# Mutations at the interface between a minibinder and a nucleotidyltransferase

The binder covers a largely helical surface of a nucleotidyltransferase, where small residues lie among long, charged side chains and an adjoining loop presents aromatic rings.

Target sequence: MSKPNRDWKLLILDILESINKIERYTEGMDYELFEKAEQTKDAVVRNLEIIGEASSKIPKDIQQKYNHIPWGKIIAMRNRMIHGYFTIDYRIVWKIIKEDLPELKEQLEQTLKKEKG

Starting minibinder sequence: QIDIDALIERYGFETPEELMDALFMSKPGDPKFPGLSAQEWNEAVMVLDEILEEMAAEMEAAQ

Here is the predicted structure of the unmutated complex.
């Protein structure tokens, strides 16, 4: 039987790994370069899906304890990126990369520090 | 459960989509939404995501 705190901390580490991958894949890009980089776009969307799925598996009591983290946005962003027949709005993807992920990374790192044990 | 219709009226929007767009451009505890706690912000976004997904699915099925 697994330890509850250890299990959700592993989900946090998975989220952080995917954020780090996105940062690495998009390093040095502006939106114009990103919009044309089909392989990078696919890899970014894949990692955003991983982030959302891992976030949805974090226990609700943990999400409520750290409610300054925008769990709702992170879980909802897949649907916000994909409309109709799997059409992706890469302007929204780019906004998430530049505005949301850096703050999320910091918030998750602080959460792990508080729950060290 | 958070009352989405009440929030639409409270913050001066007309549709769930307008409220969701505004929330998505904000963060938990954002002063743009006075009286909305960080927990309520997260709940509202999650409930709106479900509502909008159901509305989109219903429109596709009607085609």

All structures and outcomes here are computed, and none has been measured in the laboratory. Each candidate is compared with the parent sequence, the best design at that point, which changes only when mutations are said to be kept. Below, residues numbered up to 63 are the binder's, and higher numbers are the target's.

## V45F

Val45, in the binder's third helix, rests on target Gly72. With phenylalanine here, the candidate scores above the starting design, and V45F is kept. The pose shifts, and the ring covers Gly72, Lys73 and Ala76, probably filling space left by the small glycine and alanine.

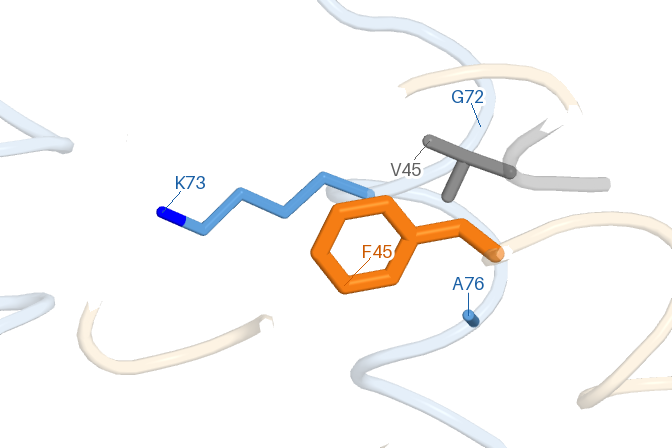
V45F beside target Gly72, Lys73 and Ala76, with the old side chain gray, the new one orange and the target's residues blue. Dashes in these pictures mark polar contacts in a single prediction; the text follows the consensus of the predictions, so the two can differ.

## K27M

Loop residue Lys27 forms a salt bridge with target Glu103. Methionine is predicted to diminish binding. It only grazes Asp100, and the lost charge pairing is the likely cost.

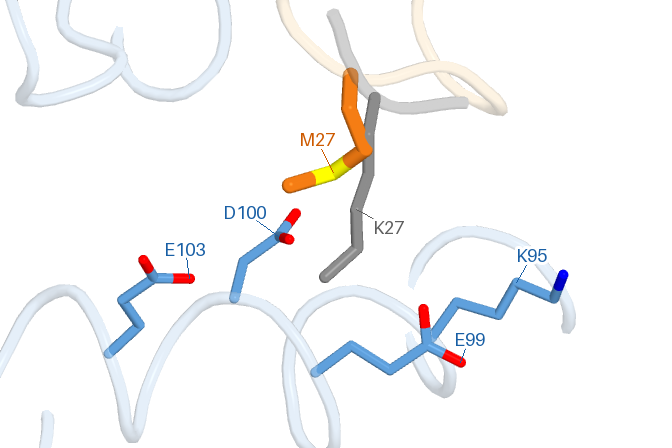
K27M near target Lys95, Glu99, Asp100 and Glu103.

## S26K

In the same loop, Ser26 makes a backbone hydrogen bond to target Lys73. The modelled interaction gets weaker with lysine, which merely brushes Lys73 and Lys95. Binder Phe24 and Trp41 also lose contacts with Lys73, perhaps through repulsion between the lysines.

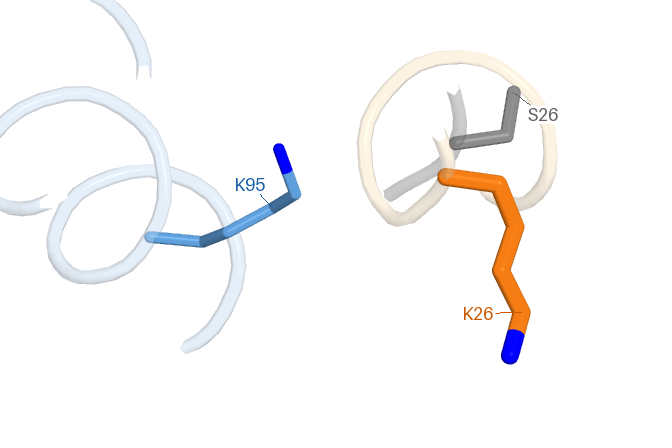
S26K beside target Lys95.

## E17M, D21S and E60H

In the second helix, Glu17 touches target Phe86, while Asp21 pairs with Arg80 and touches Ile92; Glu60, in the third, meets Tyr85. This candidate scores below the parent sequence. Met17 still touches Phe86, but His60 hardly reaches Tyr85 and Ser21 loses the salt bridge. New bridges from Asp49 and Glu53 to Arg80 apparently do not compensate.

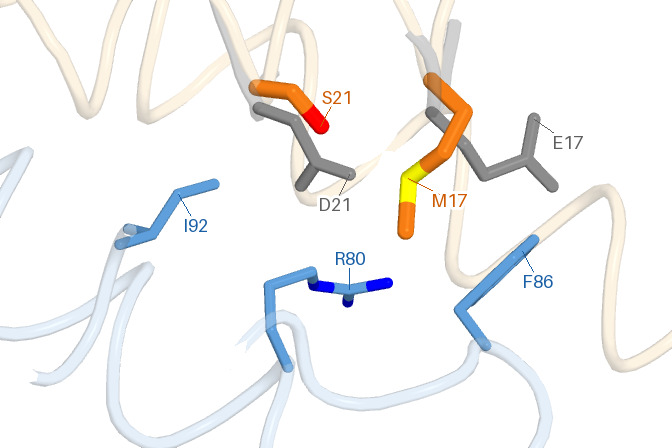
E17M and D21S with target Arg80, Phe86 and Ile92.

## N42D and D49S

In the third helix, Asn42 hydrogen-bonds to the backbone of target Gly72, while Asp49 touches Ala76 and bonds to Asn79. Together the mutations are predicted to boost binding, and both are kept. Asp42 bonds to the backbone of both Gly72 and Lys73, and Ser49 rests on Asn79. A carboxylate may suit backbone amides near the start of a helix, although neither mutation is tested alone.

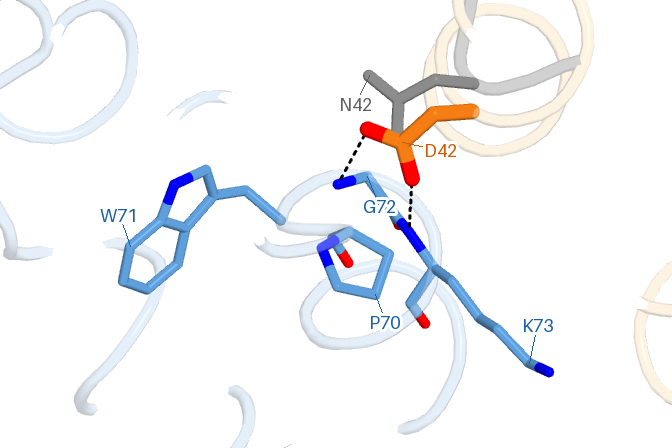
N42D with target Pro70, Trp71, Gly72 and Lys73.

## Q63R

The terminal Gln63 only skims target Tyr85. Arginine leaves predicted binding about the same. It gains a hydrogen bond to Tyr85, as does Glu60, but bonds near a mobile chain end may be worth little.

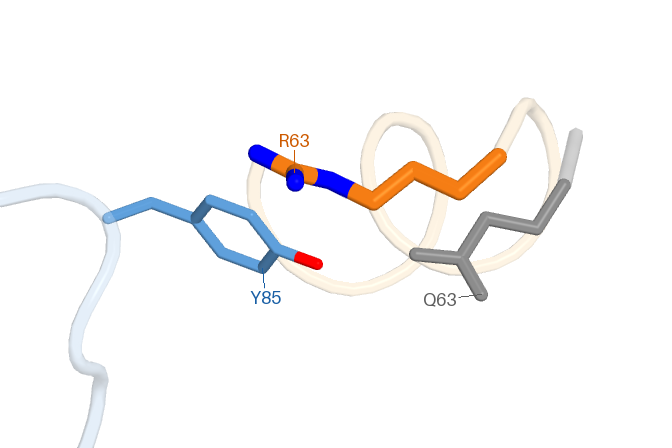
Q63R beside target Tyr85.

## W41Y and F45Q

Trp41 lies against target Pro70 and Lys73, and Phe45 covers Gly72, Lys73 and Ala76. The candidate is expected to be a far weaker binder. It cannot be placed reliably on the target, suggesting that one or both original rings anchor the third helix.

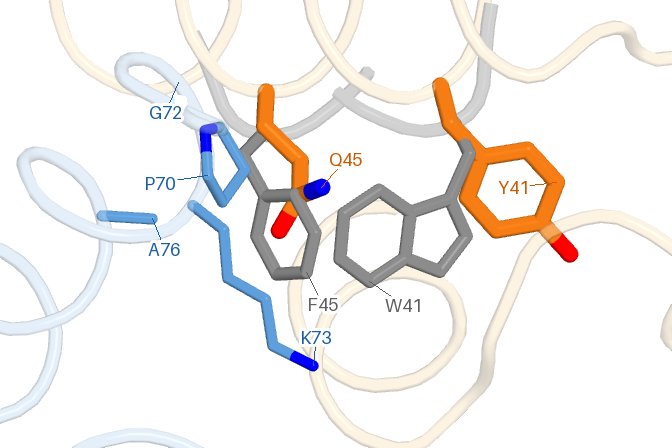
W41Y and F45Q with target Pro70, Gly72, Lys73 and Ala76.

## W41Y, D42Q and F45Q

The same mutations are joined by one at Asp42, which bonds to the target backbone at Gly72 and Lys73. This candidate scores far below the parent sequence. Again no dependable pose emerges, so Gln42 apparently cannot make up for the altered rings.

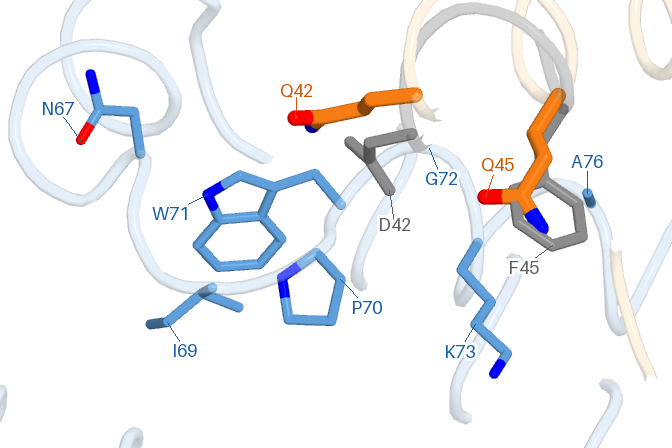
D42Q and F45Q near target Pro70, Gly72, Lys73 and Ala76.

## E17I

Glu17 sits against target Phe86. With isoleucine, the modelled interaction gets stronger, and E17I is kept. Ile17 meets the same ring, which plausibly prefers a hydrocarbon neighbour to a charged one. Elsewhere, Ser49 gains a hydrogen bond to Asn79, and Leu52 reaches Arg80 and His83.

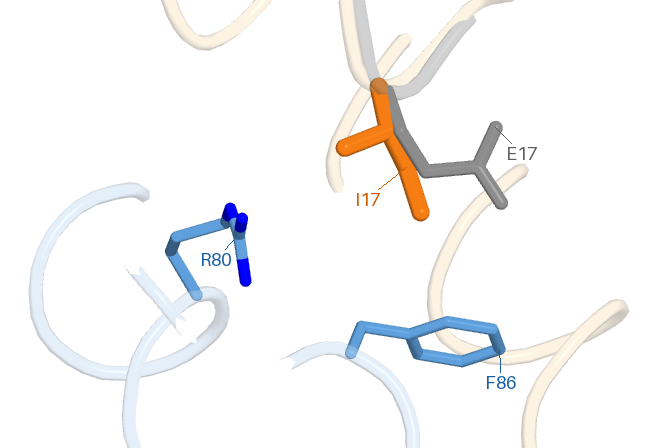
E17I with target Arg80 and Phe86.

## M46F

Met46, in the third helix, touches target Gly72. The phenylalanine candidate scores about level with the parent sequence. Its ring also reaches Trp71 and Ile75, so the contacts do not explain the lack of gain.

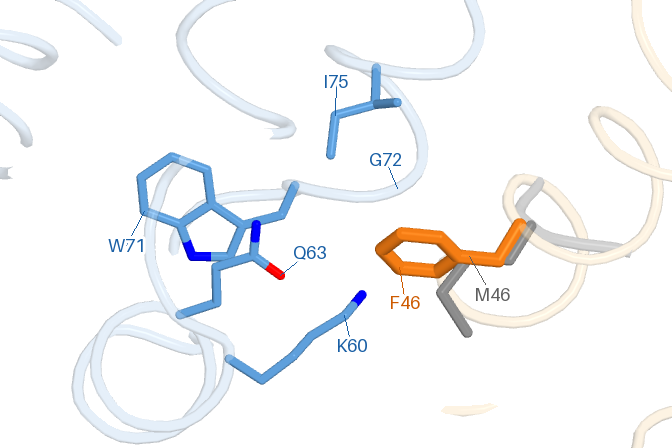
M46F with target Trp71, Gly72 and Ile75.

## M20I and L52S

Met20 contacts target Ala76 and Arg80, while Leu52 lies against Arg80, His83 and Phe86. The pair is predicted to diminish binding. Ile20 scarcely reaches its partners, and Ser52 has only a backbone hydrogen bond with His83. Poorer packing by either shorter side chain could be responsible.

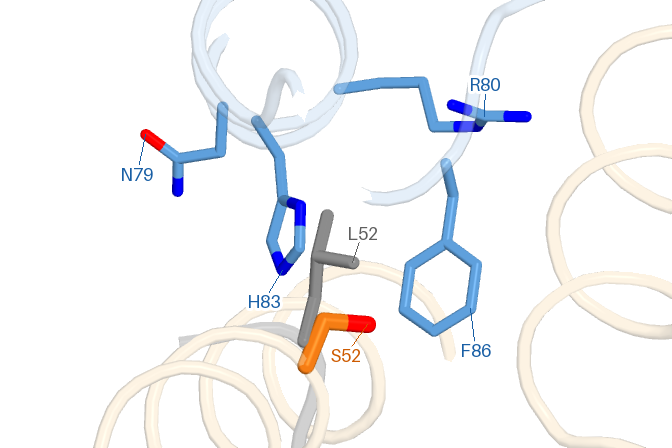
L52S with target Asn79, Arg80, His83 and Phe86.

## F24A, S49V and A56N

Phe24, in the second helix, nestles among target Lys73, Ala76, Met77, Arg80 and Ile92; Ser49 bonds to Asn79, and Ala56 touches His83. The modelled interaction gets much weaker. Ala24 packs against Arg80 alone, Val49 trades its hydrogen bond for contact with Ala76, and Asn56 finds no stable partner. The missing ring is a likely cause, though not an isolated one.

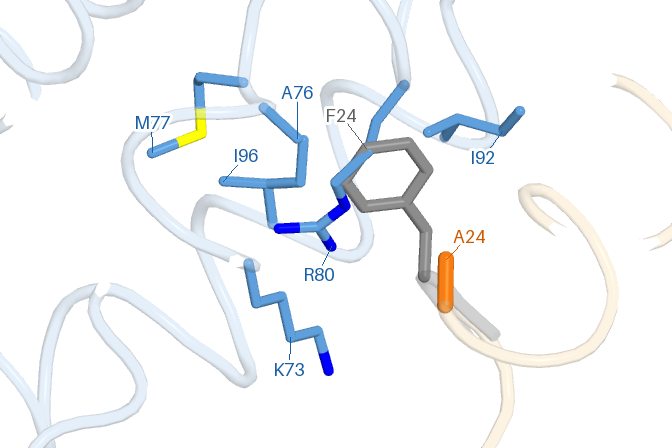
F24A among target Lys73, Ala76, Met77, Arg80 and Ile92.

## F24A, E53D and E60I

Phe24 leaves the same site, now alongside changes to Glu53, which hydrogen-bonds to target His83, and Glu60, which grazes Tyr85. A much weaker binder is expected. Ala24 makes only glancing contacts, Asp53 bonds to Asn79 instead, and Ile60 has no lasting contact. Two large losses sharing F24A strengthen the inference that its ring matters.

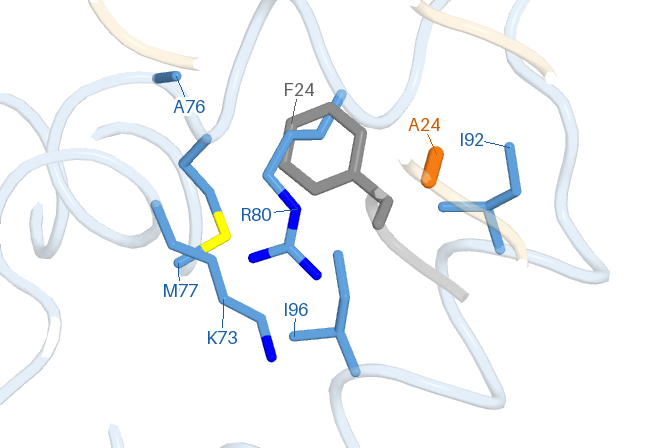
F24A with target Met77, Arg80, Ile92 and Ile96.

## D21Q and E53Q

Asp21 pairs with target Arg80, and Glu53 bonds to His83. With both acids neutralized, the candidate scores far below the parent sequence. Gln21 retains contact with Ile92 but loses the salt bridge, and Gln53 turns to Asn79. The surface around Arg80 seems to favor negative charge.

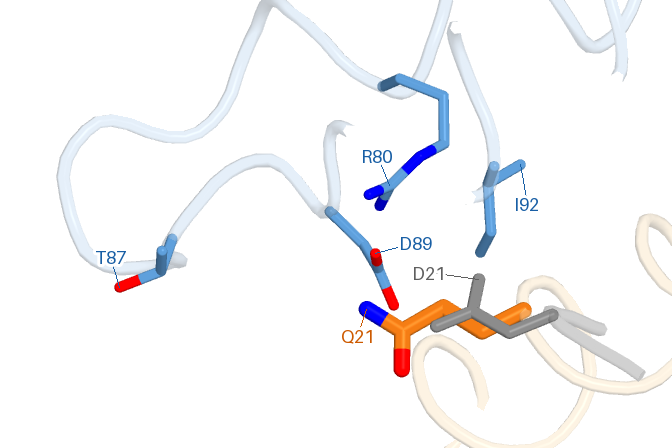
D21Q near target Arg80 and Ile92.

## E60R

Glu60 makes slight contact with target Tyr85. Predicted binding is essentially unchanged with arginine. Arg60 lies more fully against the ring, a gain possibly offset by the lost bonds from Gln63 to Tyr85 and from Lys27 to Asp100.

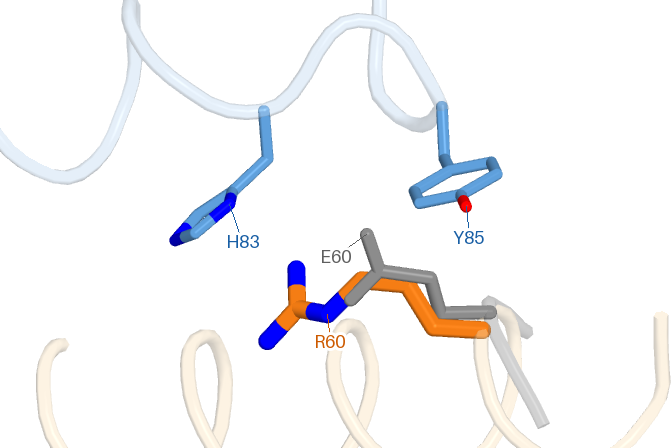
E60R with target His83 and Tyr85.

## D21N and I51E

Asp21 bridges to target Arg80, whereas Ile51 has no persistent target contact. These mutations are predicted to diminish binding. Asn21, similar in size to aspartate, still touches Ile92 but loses the bridge, again implicating charge. Glu51 stays off the target, though it could disturb the binder's fold, and Lys27 also loses its salt bridges.

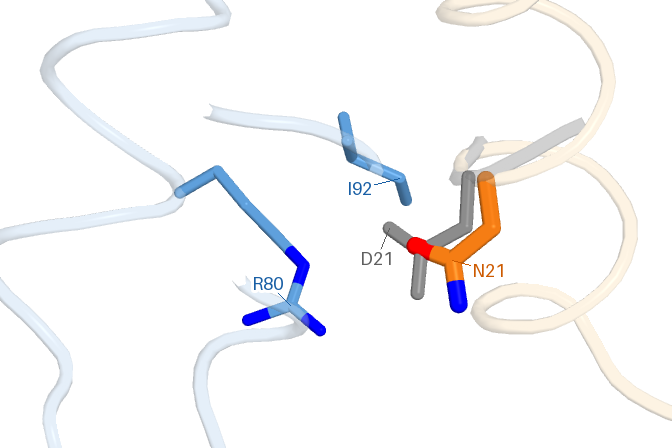
D21N with target Arg80 and Ile92.

## M20E, M46F and E60R

Met20 touches target Ala76 and Arg80, Met46 meets Gly72, and Glu60 brushes Tyr85. The candidate is expected to be a stronger binder, and all three mutations are kept. Glu20 forms a salt bridge with Arg80, Phe46 covers Trp71, Gly72 and Ile75, and Arg60 lies on Tyr85. Because M46F and E60R each change little alone, the new bridge is a plausible cause, but the combination may be needed.

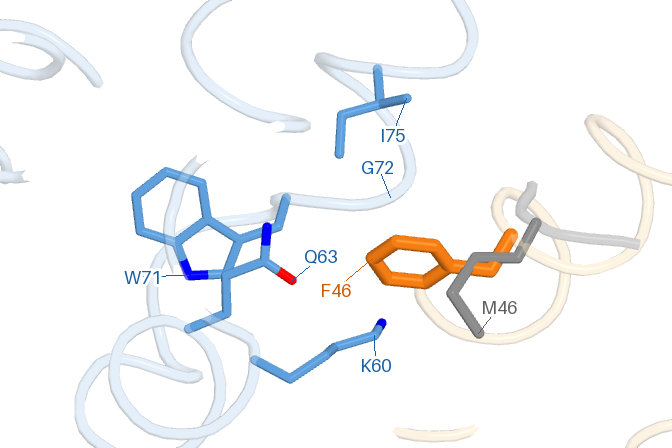
M46F beside target Trp71, Gly72 and Ile75.

## F24E, D42W and M59Y

Phe24 occupies the site around target Met77, Asp42 bonds to the backbone of Gly72 and Lys73, and Met59 touches Tyr85 and Phe86. This candidate scores far below the parent sequence and has no reliable pose. Burying a charge at position 24 or crowding the target backbone at position 42 could explain this, but the effects cannot be separated.

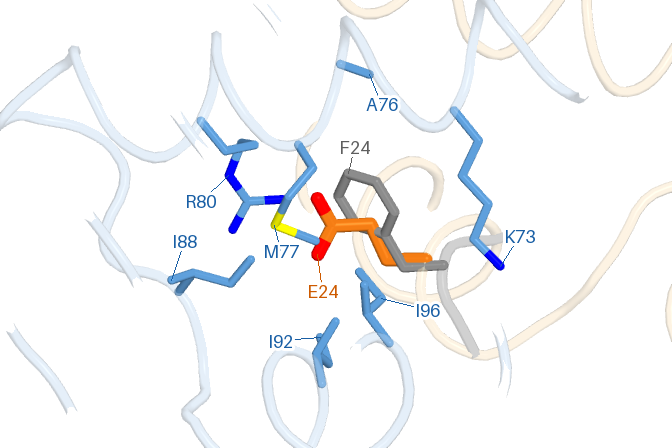
F24E laid onto the parent sequence's pose, among target Lys73, Met77, Arg80 and Ile92.

## E20M, L52V and A56L

Glu20 pairs with target Arg80, Leu52 touches Phe86, and Ala56 meets His83 and Phe86. The modelled interaction becomes far weaker. Met20 returns to Ala76 and Arg80 without a salt bridge, Val52 stays on Phe86, and Leu56 exchanges His83 for Tyr85. The lost charge and an altered fit against the aromatic loop may both contribute.

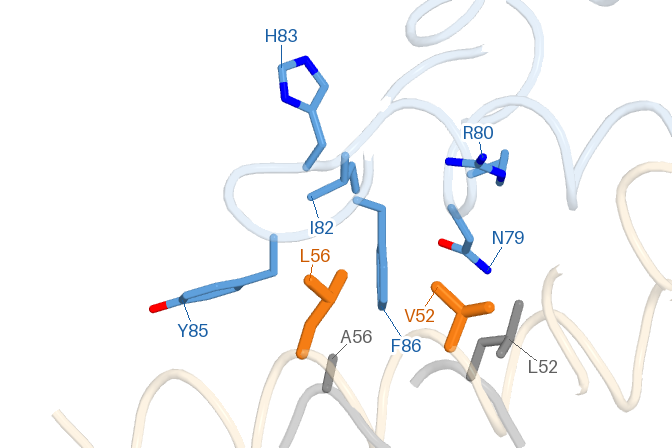
A56L and L52V with target His83, Tyr85 and Phe86.

## The design with E17I, M20E, N42D, V45F, M46F, D49S and E60R

The best design overall carries these seven mutations. It scores far above the starting design, and its interface is predicted with confidence.

Final sequence: QIDIDALIERYGFETPIELEDALFMSKPGDPKFPGLSAQEWDEAFFVLSEILEEMAAEMRAAQ

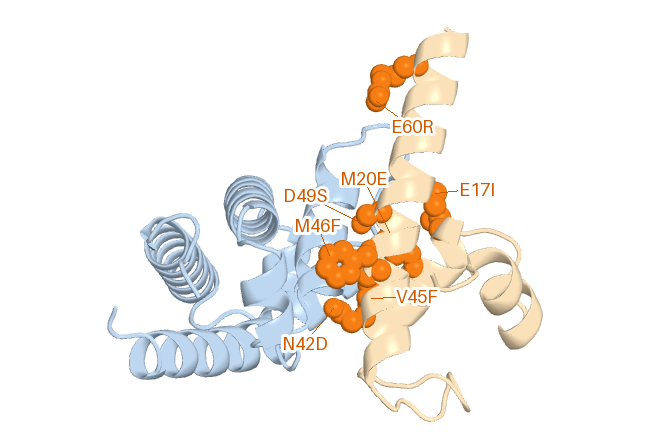
The final complex, with the target pale blue, the binder pale orange and side chains that differ from the start as orange spheres.

The predictions favor aromatic side chains against the target helix that includes Gly72 and Arg80. Binder Phe24 fills the site beside Met77 and Ile92, Phe45 covers Gly72 and Ala76, and Trp41 lies over Pro70 and Lys73. Around this core, they favor acids at positions 20 and 21 facing Arg80, aspartate at 42 against the target backbone together with serine at 49, and lysine at 27 near Asp100 and Glu103. Toward the aromatic loop, isoleucine at 17 suits Phe86, while Leu52, Glu53 and the small Ala56 appear worth retaining, though they are changed only in combinations.

The changes to avoid are shrinking the core rings or making them polar, neutralizing the acids around Arg80, removing the charge at 27 and placing lysine at 26. Extra contacts between the binder's end and target Tyr85 bring little predicted benefit on their own.